# Variants of a minibinder against an SCP2 domain-containing protein

The target was an SCP2 domain-containing protein.

Target sequence: MSLENVKEQMTQMLGELEALNATVKFDCKEDGIIFLDATQEPAQLSEEDDFADCTIRISTKNLEKLIAGKLDPMLAYTMGKLKIKGSMGTALKLTNLLN

Starting binder sequence: SPEDRQREFKAIARRTVTLAAALVKILRESKAAGGPGSKMTPGQIKLAHSAIEIIEALIARIESQGMDEELKSLYRQLLSLRAQLRAILKANN

In silico complex, binder last:
């Protein structure tokens, strides 16, 4: 599992993610940061460790499963496989867009 | 240990209350913004059903054991959130 594979998958979804109108930082622990800026047209991905409306701390493997539809985001949160800092509403809108 | 398993279970229940409460808020705000006759998106419907399934598993687990004051409080909140999510789905038809 690599962070680059996850970035590639998210890049294919940027059109849908523009509706989020927020910033989300995926803290993939030792593998690094994926920063989604969905406040721009087009939405952009970067590796910058900047302030975001919502930070999601999650392993690269679990993030890839979420994007592929192989992990229920509600279960992932409740079971502690991901942690959210900042706006929970933004996180829920994101999972709604990914479903 | 039994104490660690109970602590973990309570953490799952607390996170579920937090998540379901946020979901209810988002769904109600979306309905208010869309006005009369607005419909939930397929993604919203899926999230609501997933939340209800998780809540139902927790309720069943809580009902199968004795409840301290924290579990009683979580139980009441879970029952209320389930009722609210069910009402939101029913109103969507």
């Amino acid at each position: 599992m690599s962070l680059e594979n996850v970035k590639e998958q998210m890049t294919q979804m940027l059109g849908e993610l523009e509706a989020l109108n927020a910033t989300v930082k995926f803290d993939c622990k030792e593998d690094g940061i994926i920063f989604l800026d969905a406040t721009q047209e087009p939405a952009q991905l970067s590796e910058e460790d900047d302030f975001a409306d919502c930070t999601i701390r999650i392993s690269t493997k679990n993030l890839e499963k979420l994007i592929a539809g192989k992990l229920d985001p509600m279960l992932a949160y409740t079971m502690g496989k991901l942690k959210i800092k900042g706006s929970m509403g933004t996180a829920l809108k994101l999972t709604n867009l990914l479903n | 240990s039994p104490e660690d398993r109970q602590r973990e279970f309570k953490a799952i229940a607390r996170r579920t209350v937090t998540l379901a409460a946020a979901l209810v808020k988002i769904l109600r705000e979306s309905k208010a913004a869309g006005g009369p006759g607005s419909k939930m998106t397929p993604g919203q419907i899926k999230l609501a059903h997933s939340a209800i399934e998780i809540i139902e598993a927790l309720i069943a687990r809580i009902e199968s054991q004795g409840m301290d004051e924290e579990l009683k409080s979580l139980y009441r909140q879970l029952l209320s959130l389930r009722a609210q999510l069910r009402a939101i789905l029913k109103a969507n038809n």

All structures and binding changes described here were predicted computationally, not measured.

## 1. Ala51 to Phe

Mutating binder Ala51 to Phe was predicted to impair binding severely relative to the starting design, the initial lead. Alanine had only grazed target Met74, and with phenylalanine no reliable complex emerged. A rigid aromatic ring may not fit at this point on the binder's second helix.

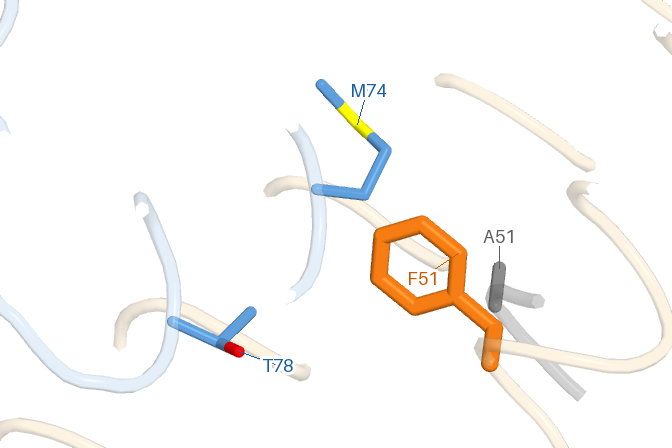
Ala51 to Phe beside target Met74 and Thr78, with the old side chain gray, the new one orange and target residues blue. These views use one predicted model apiece and draw its polar contacts as dashes; the text goes by what most predictions agree on, which may be fewer bonds.

## 2. Arg15 to Lys and Ala22 to Val

With Arg15 to Lys and Ala22 to Val, both in helix 1, the variant was predicted to bind more weakly than the current lead. Lysine still lay against target Tyr77 and Thr78 but lacked arginine's hydrogen bonds to their backbone. Valine kept alanine's contact with target Met88 and added Leu92. The lost bonds plausibly outweighed the extra packing, although the mutations were not separated.

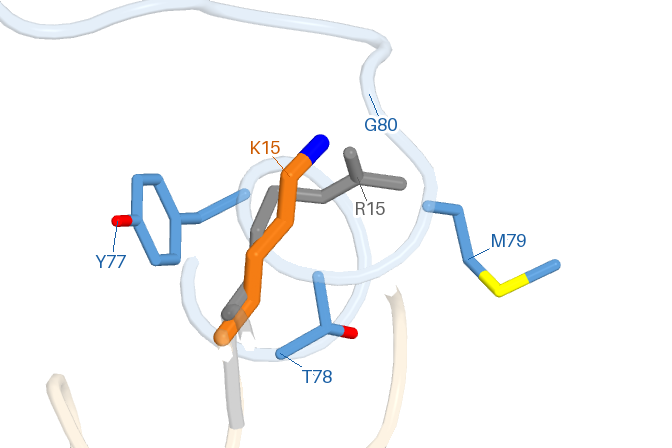
Arg15 to Lys beside target Tyr77 and Thr78.

## 3. Ile12 to Tyr

Ile12 to Tyr, in helix 1, was predicted to be harmful. Tyrosine retained isoleucine's contact with target Met79 and reached Thr78, but binder Leu19 lost target Leu92. The larger side chain may have shifted the helix at the expense of packing farther along.

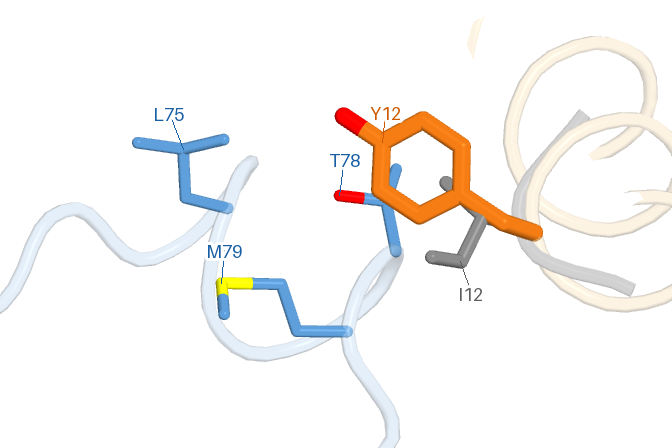
Ile12 to Tyr near target Leu75, Thr78 and Met79.

## 4. Arg15 to Pro and Gly43 to Tyr

Combining Arg15 to Pro with Gly43 to Tyr was predicted to be very harmful. Proline kept only the contact with target Tyr77, and binder Ile12 and Ala22 lost target Met79 and Met88, respectively. In helix 2, where glycine had made little contact, Tyr43 met target Thr95, Asn96 and Asn99 and hydrogen-bonded to Thr95. Proline seems the likelier cause, since it removed arginine's hydrogen bonds and tends to distort helices.

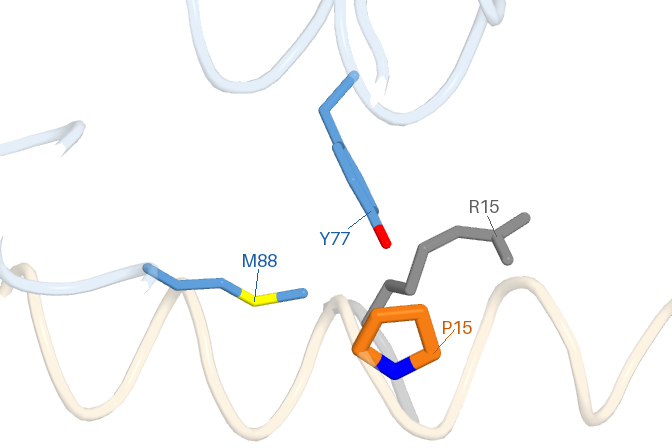
Arg15 to Pro near target Tyr77 and Met88, with the old binder laid onto the new pose.

## 5. Leu19 to His and Leu47 to Asp

The variant carrying Leu19 to His and Leu47 to Asp was predicted to bind far more weakly, and it could not be placed with confidence. From their separate helices, Leu19 had covered target Met74, Tyr77 and Leu92, and Leu47 had met target Met74 and Asn96. Burying polar or charged groups against this largely hydrophobic surface was probably costly.

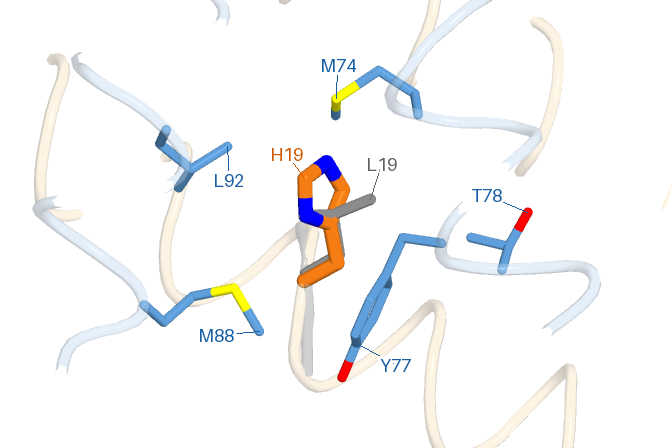
Leu19 to His, laid onto the earlier pose, near target Met74, Tyr77 and Leu92.

## 6. Arg15 to Met

On its own, Arg15 to Met was predicted to impair binding greatly. No dependable pose was obtained. Methionine is long and flexible but cannot donate arginine's hydrogen bonds to the backbone of target Tyr77 and Thr78, suggesting that those bonds helped anchor the binder.

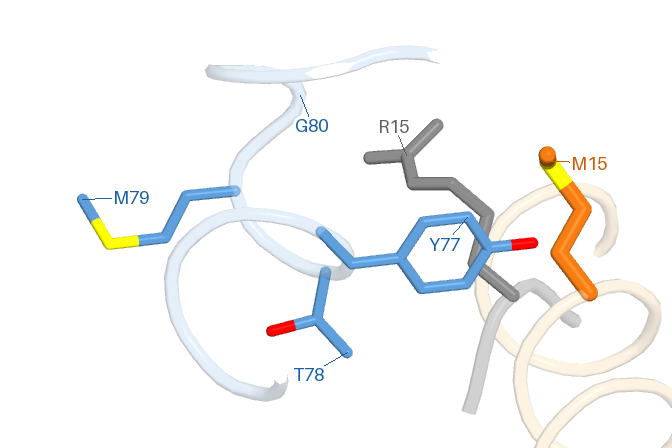
Arg15 to Met beside target Tyr77 and Thr78.

## 7. Leu19 to Ala and Ala22 to Gly

Leu19 to Ala with Ala22 to Gly was predicted to be harmless but no better, so the current lead stood. Ala19 still met target Met74 and Tyr77, though not Leu92, and Gly22 lost target Met88. Binder Ala51 now rested on target Met74, perhaps compensating. Leucine's full bulk thus appeared dispensable in this pairing.

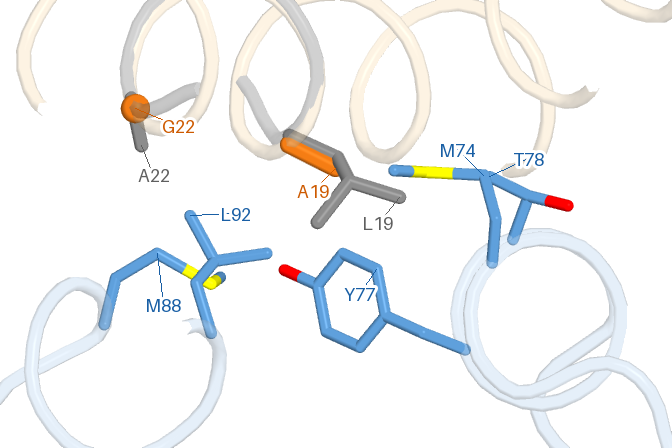
Leu19 to Ala and Ala22 to Gly near target Met74, Tyr77, Met88 and Leu92.

## 8. Thr41 to Ser and Ile54 to Phe

Together, Thr41 to Ser and Ile54 to Phe were predicted to be highly harmful. In the binder's loop, serine preserved threonine's hydrogen bond to target Asn96. In helix 2, phenylalanine kept isoleucine's contact with target Leu75 but traded Met74 for Thr78, making the ring the more probable cause.

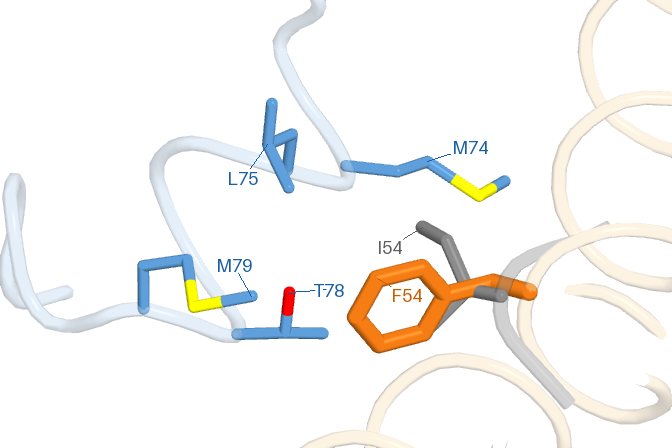
Ile54 to Phe near target Met74, Leu75 and Thr78.

## 9. Arg15 to Glu and Leu19 to Ser

After Arg15 to Glu and Leu19 to Ser, the binder was predicted to bind much more weakly. Its position on the target became uncertain. Glutamate cannot replace arginine as a donor to the target backbone, and serine offers little to target Met74, Tyr77 and Leu92, so either mutation could have contributed.

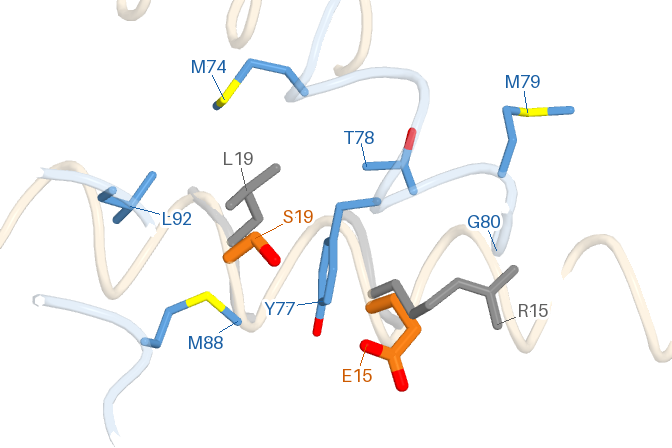
Arg15 to Glu and Leu19 to Ser, laid onto the earlier pose, near target Met74, Tyr77, Thr78 and Leu92.

## 10. Lys25 to Arg and Thr41 to Ser

Lys25 to Arg plus Thr41 to Ser was predicted to leave binding about the same, and neither was retained. Binder position 25 had no lasting target contact in either form, while Ser41 maintained the hydrogen bond to target Asn96. This tolerance of serine further implicated Phe54 in variant 8.

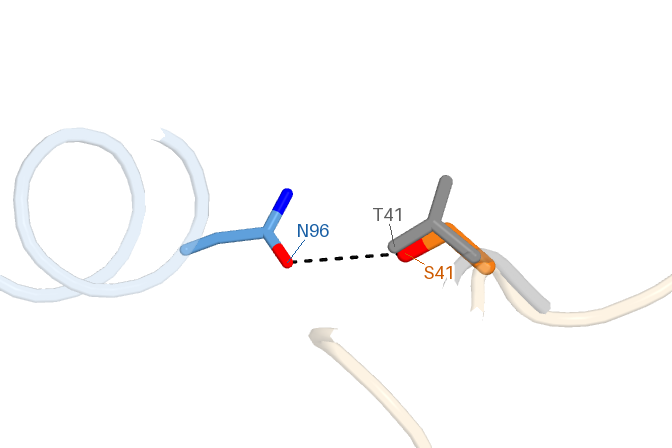
Thr41 to Ser beside target Asn96.

## 11. Gly43 to Tyr and Leu47 to Met

Pairing Gly43 to Tyr with Leu47 to Met was predicted to improve binding, and this variant became the current lead. Whereas glycine had only brushed the target, tyrosine lay against its Thr95, Asn96 and Asn99. Met47 kept target Met74 but not Asn96, and binder Gln44 lost its backbone hydrogen bond to that asparagine. The ring's added surface may have outweighed these losses, though methionine could also have helped.

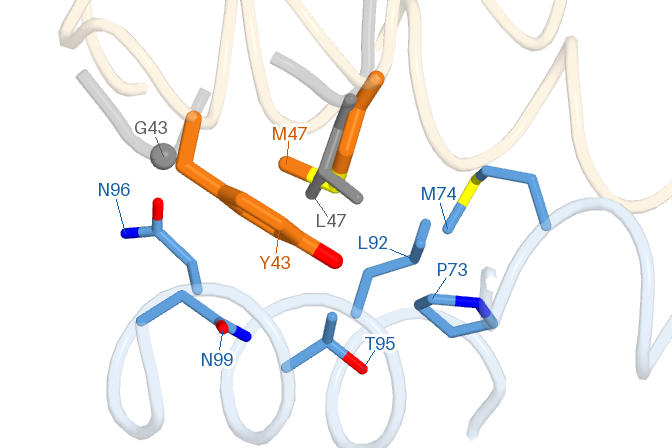
Gly43 to Tyr and Leu47 to Met near target Met74, Thr95, Asn96 and Asn99.

## 12. Leu23 to Asn and Ile54 to Met

Leu23 to Asn with Ile54 to Met was predicted to impair binding sharply relative to the new lead. Leu23 had lightly touched target Leu92, and Ile54 had rested on target Met74 and Leu75. Asparagine might have disturbed hydrophobic packing around helix 1, but without a trustworthy pose the cause remained unresolved.

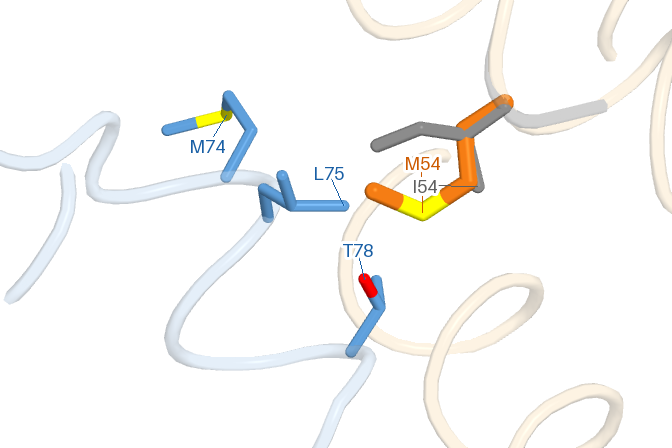
Ile54 to Met, laid onto the earlier pose, near target Met74, Leu75 and Thr78.

## 13. Arg15 to Ser and Leu23 to Ile

A variant with Arg15 to Ser and Leu23 to Ile was predicted to bind far more weakly. It gave no well-defined complex. Isoleucine conserved the hydrophobic character near target Leu92, whereas serine was probably too short to reach the backbone of target Tyr77 and Thr78.

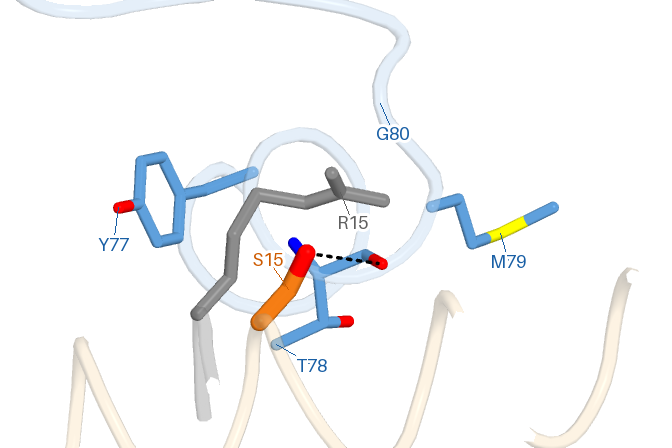
Arg15 to Ser beside target Tyr77 and Thr78.

## 14. Ile12 to Val and Ala51 to Met

Ile12 to Val and Ala51 to Met were jointly predicted to be helpful, and both entered the current lead. Valine loosened the contact with target Met79, while Met51 reached target Met74, which alanine had not steadily engaged. Binder Thr16 and Leu19 gained target Thr78 and Met88, respectively. Flexible methionine may fit where phenylalanine did not, although neither mutation was tested alone.

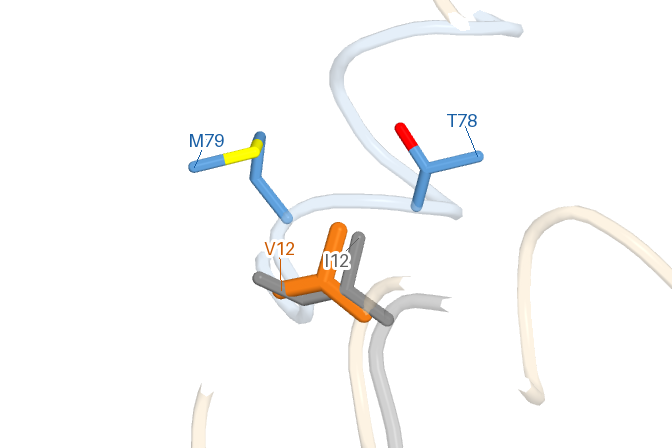
Ile12 to Val beside target Thr78 and Met79.

## 15. Arg15 to Ser and Tyr43 to Asp

Introducing Arg15 to Ser and Tyr43 to Asp was predicted to be very harmful. No credible pose remained. The pair presumably weakened both ends of the interface, removing the hydrogen bonds to target Tyr77 and Thr78 and the ring that had covered target Thr95, Asn96 and Asn99.

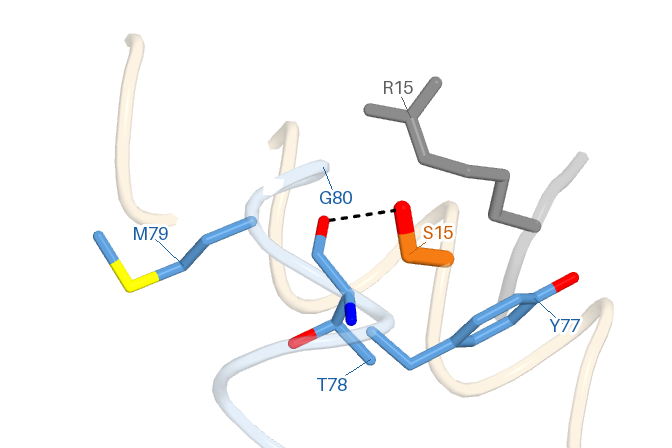
Arg15 to Ser near target Tyr77, Thr78, Met79 and Gly80.

## 16. Ile26 to Tyr

With Ile26 to Tyr, the variant was predicted to bind more tightly and replaced the current lead. Isoleucine, in helix 1, had contacted target Gly89, Leu92 and Lys93, and tyrosine kept the latter two. Binder Thr41 regained its hydrogen bond to target Asn96, while binder Leu19 and Tyr43 lost target Leu92 and Asn96, respectively. The ring may sit well against the aliphatic parts of leucine and lysine, but these mixed changes did not clearly explain the gain.

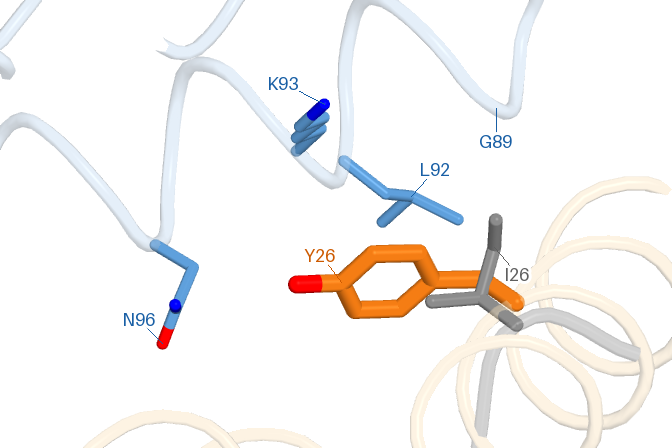
Ile26 to Tyr near target Gly89, Leu92 and Lys93.

## 17. Tyr43 to Gly and Ile54 to Val

Tyr43 to Gly with Ile54 to Val was predicted to be roughly neutral, and the current lead was kept. Glycine gave up the ring's packing against target Pro73, Thr95 and Asn99, and valine exchanged target Met74 and Leu75 for Thr78. In possible compensation, binder Gln44 recovered its backbone hydrogen bond to target Asn96, and binder Met47 reached target Thr95 and Asn96.

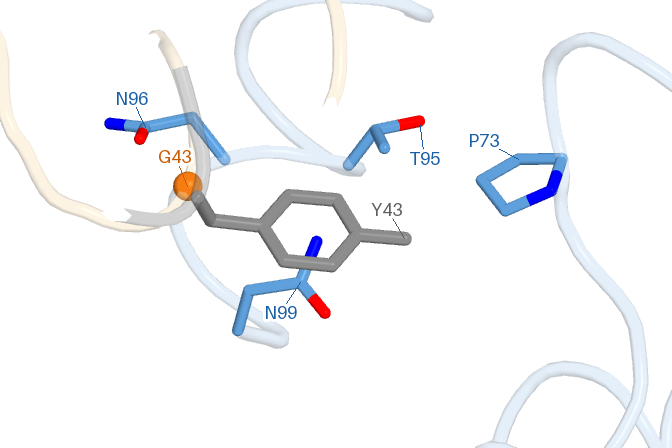
Tyr43 to Gly near target Pro73, Thr95, Asn96 and Asn99.

## 18. Met47 to Val

Met47 to Val was predicted to impair binding and was not retained. Both residues touched target Met74, and binder Tyr43 gained target Asn96, so the contacts offered no clear explanation. Short, β-branched valine may fill the space less well or destabilize helix 2.

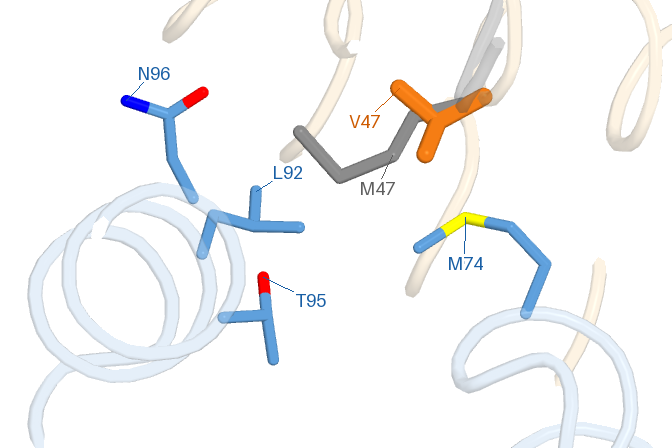
Met47 to Val near target Met74, Leu92, Thr95 and Asn96.

## The final design and what the target favors

Variant 16 was the best overall and was predicted to bind far more tightly than the starting design, with a confidently modelled interface. It carried Ile12 to Val, Ile26 to Tyr, Gly43 to Tyr, Leu47 to Met and Ala51 to Met.

Final binder sequence: SPEDRQREFKAVARRTVTLAAALVKYLRESKAAGGPGSKMTPYQIKMAHSMIEIIEALIARIESQGMDEELKSLYRQLLSLRAQLRAILKANN

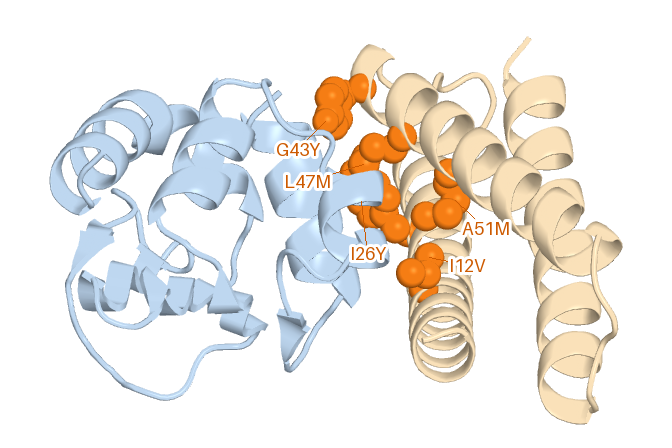
The final complex, with the target pale blue, the binder pale orange and side chains that differ from the start as orange spheres.

The predictions favored arginine at binder position 15, hydrogen-bonded to the backbone of target Tyr77 and Thr78; every variant replacing it fared worse. They also favored nonpolar side chains around target Met74, supplied by binder Leu19, Met47, Met51 and Ile54, and tyrosine at position 26 against target Leu92 and Lys93. Hydroxyl groups at binder positions 41 and 50 provided hydrogen bonds to target Asn96 and Asp72, respectively, although position 50 was never varied. Position 43 accommodated tyrosine or glycine, depending on the accompanying mutations.

The predictions disfavored tyrosine at binder position 12, valine at 47, and phenylalanine at 51 and probably 54. Paired mutations also argued, less directly, against polar or charged residues at positions 19, 23 and 47, which faced the target's hydrophobic surface.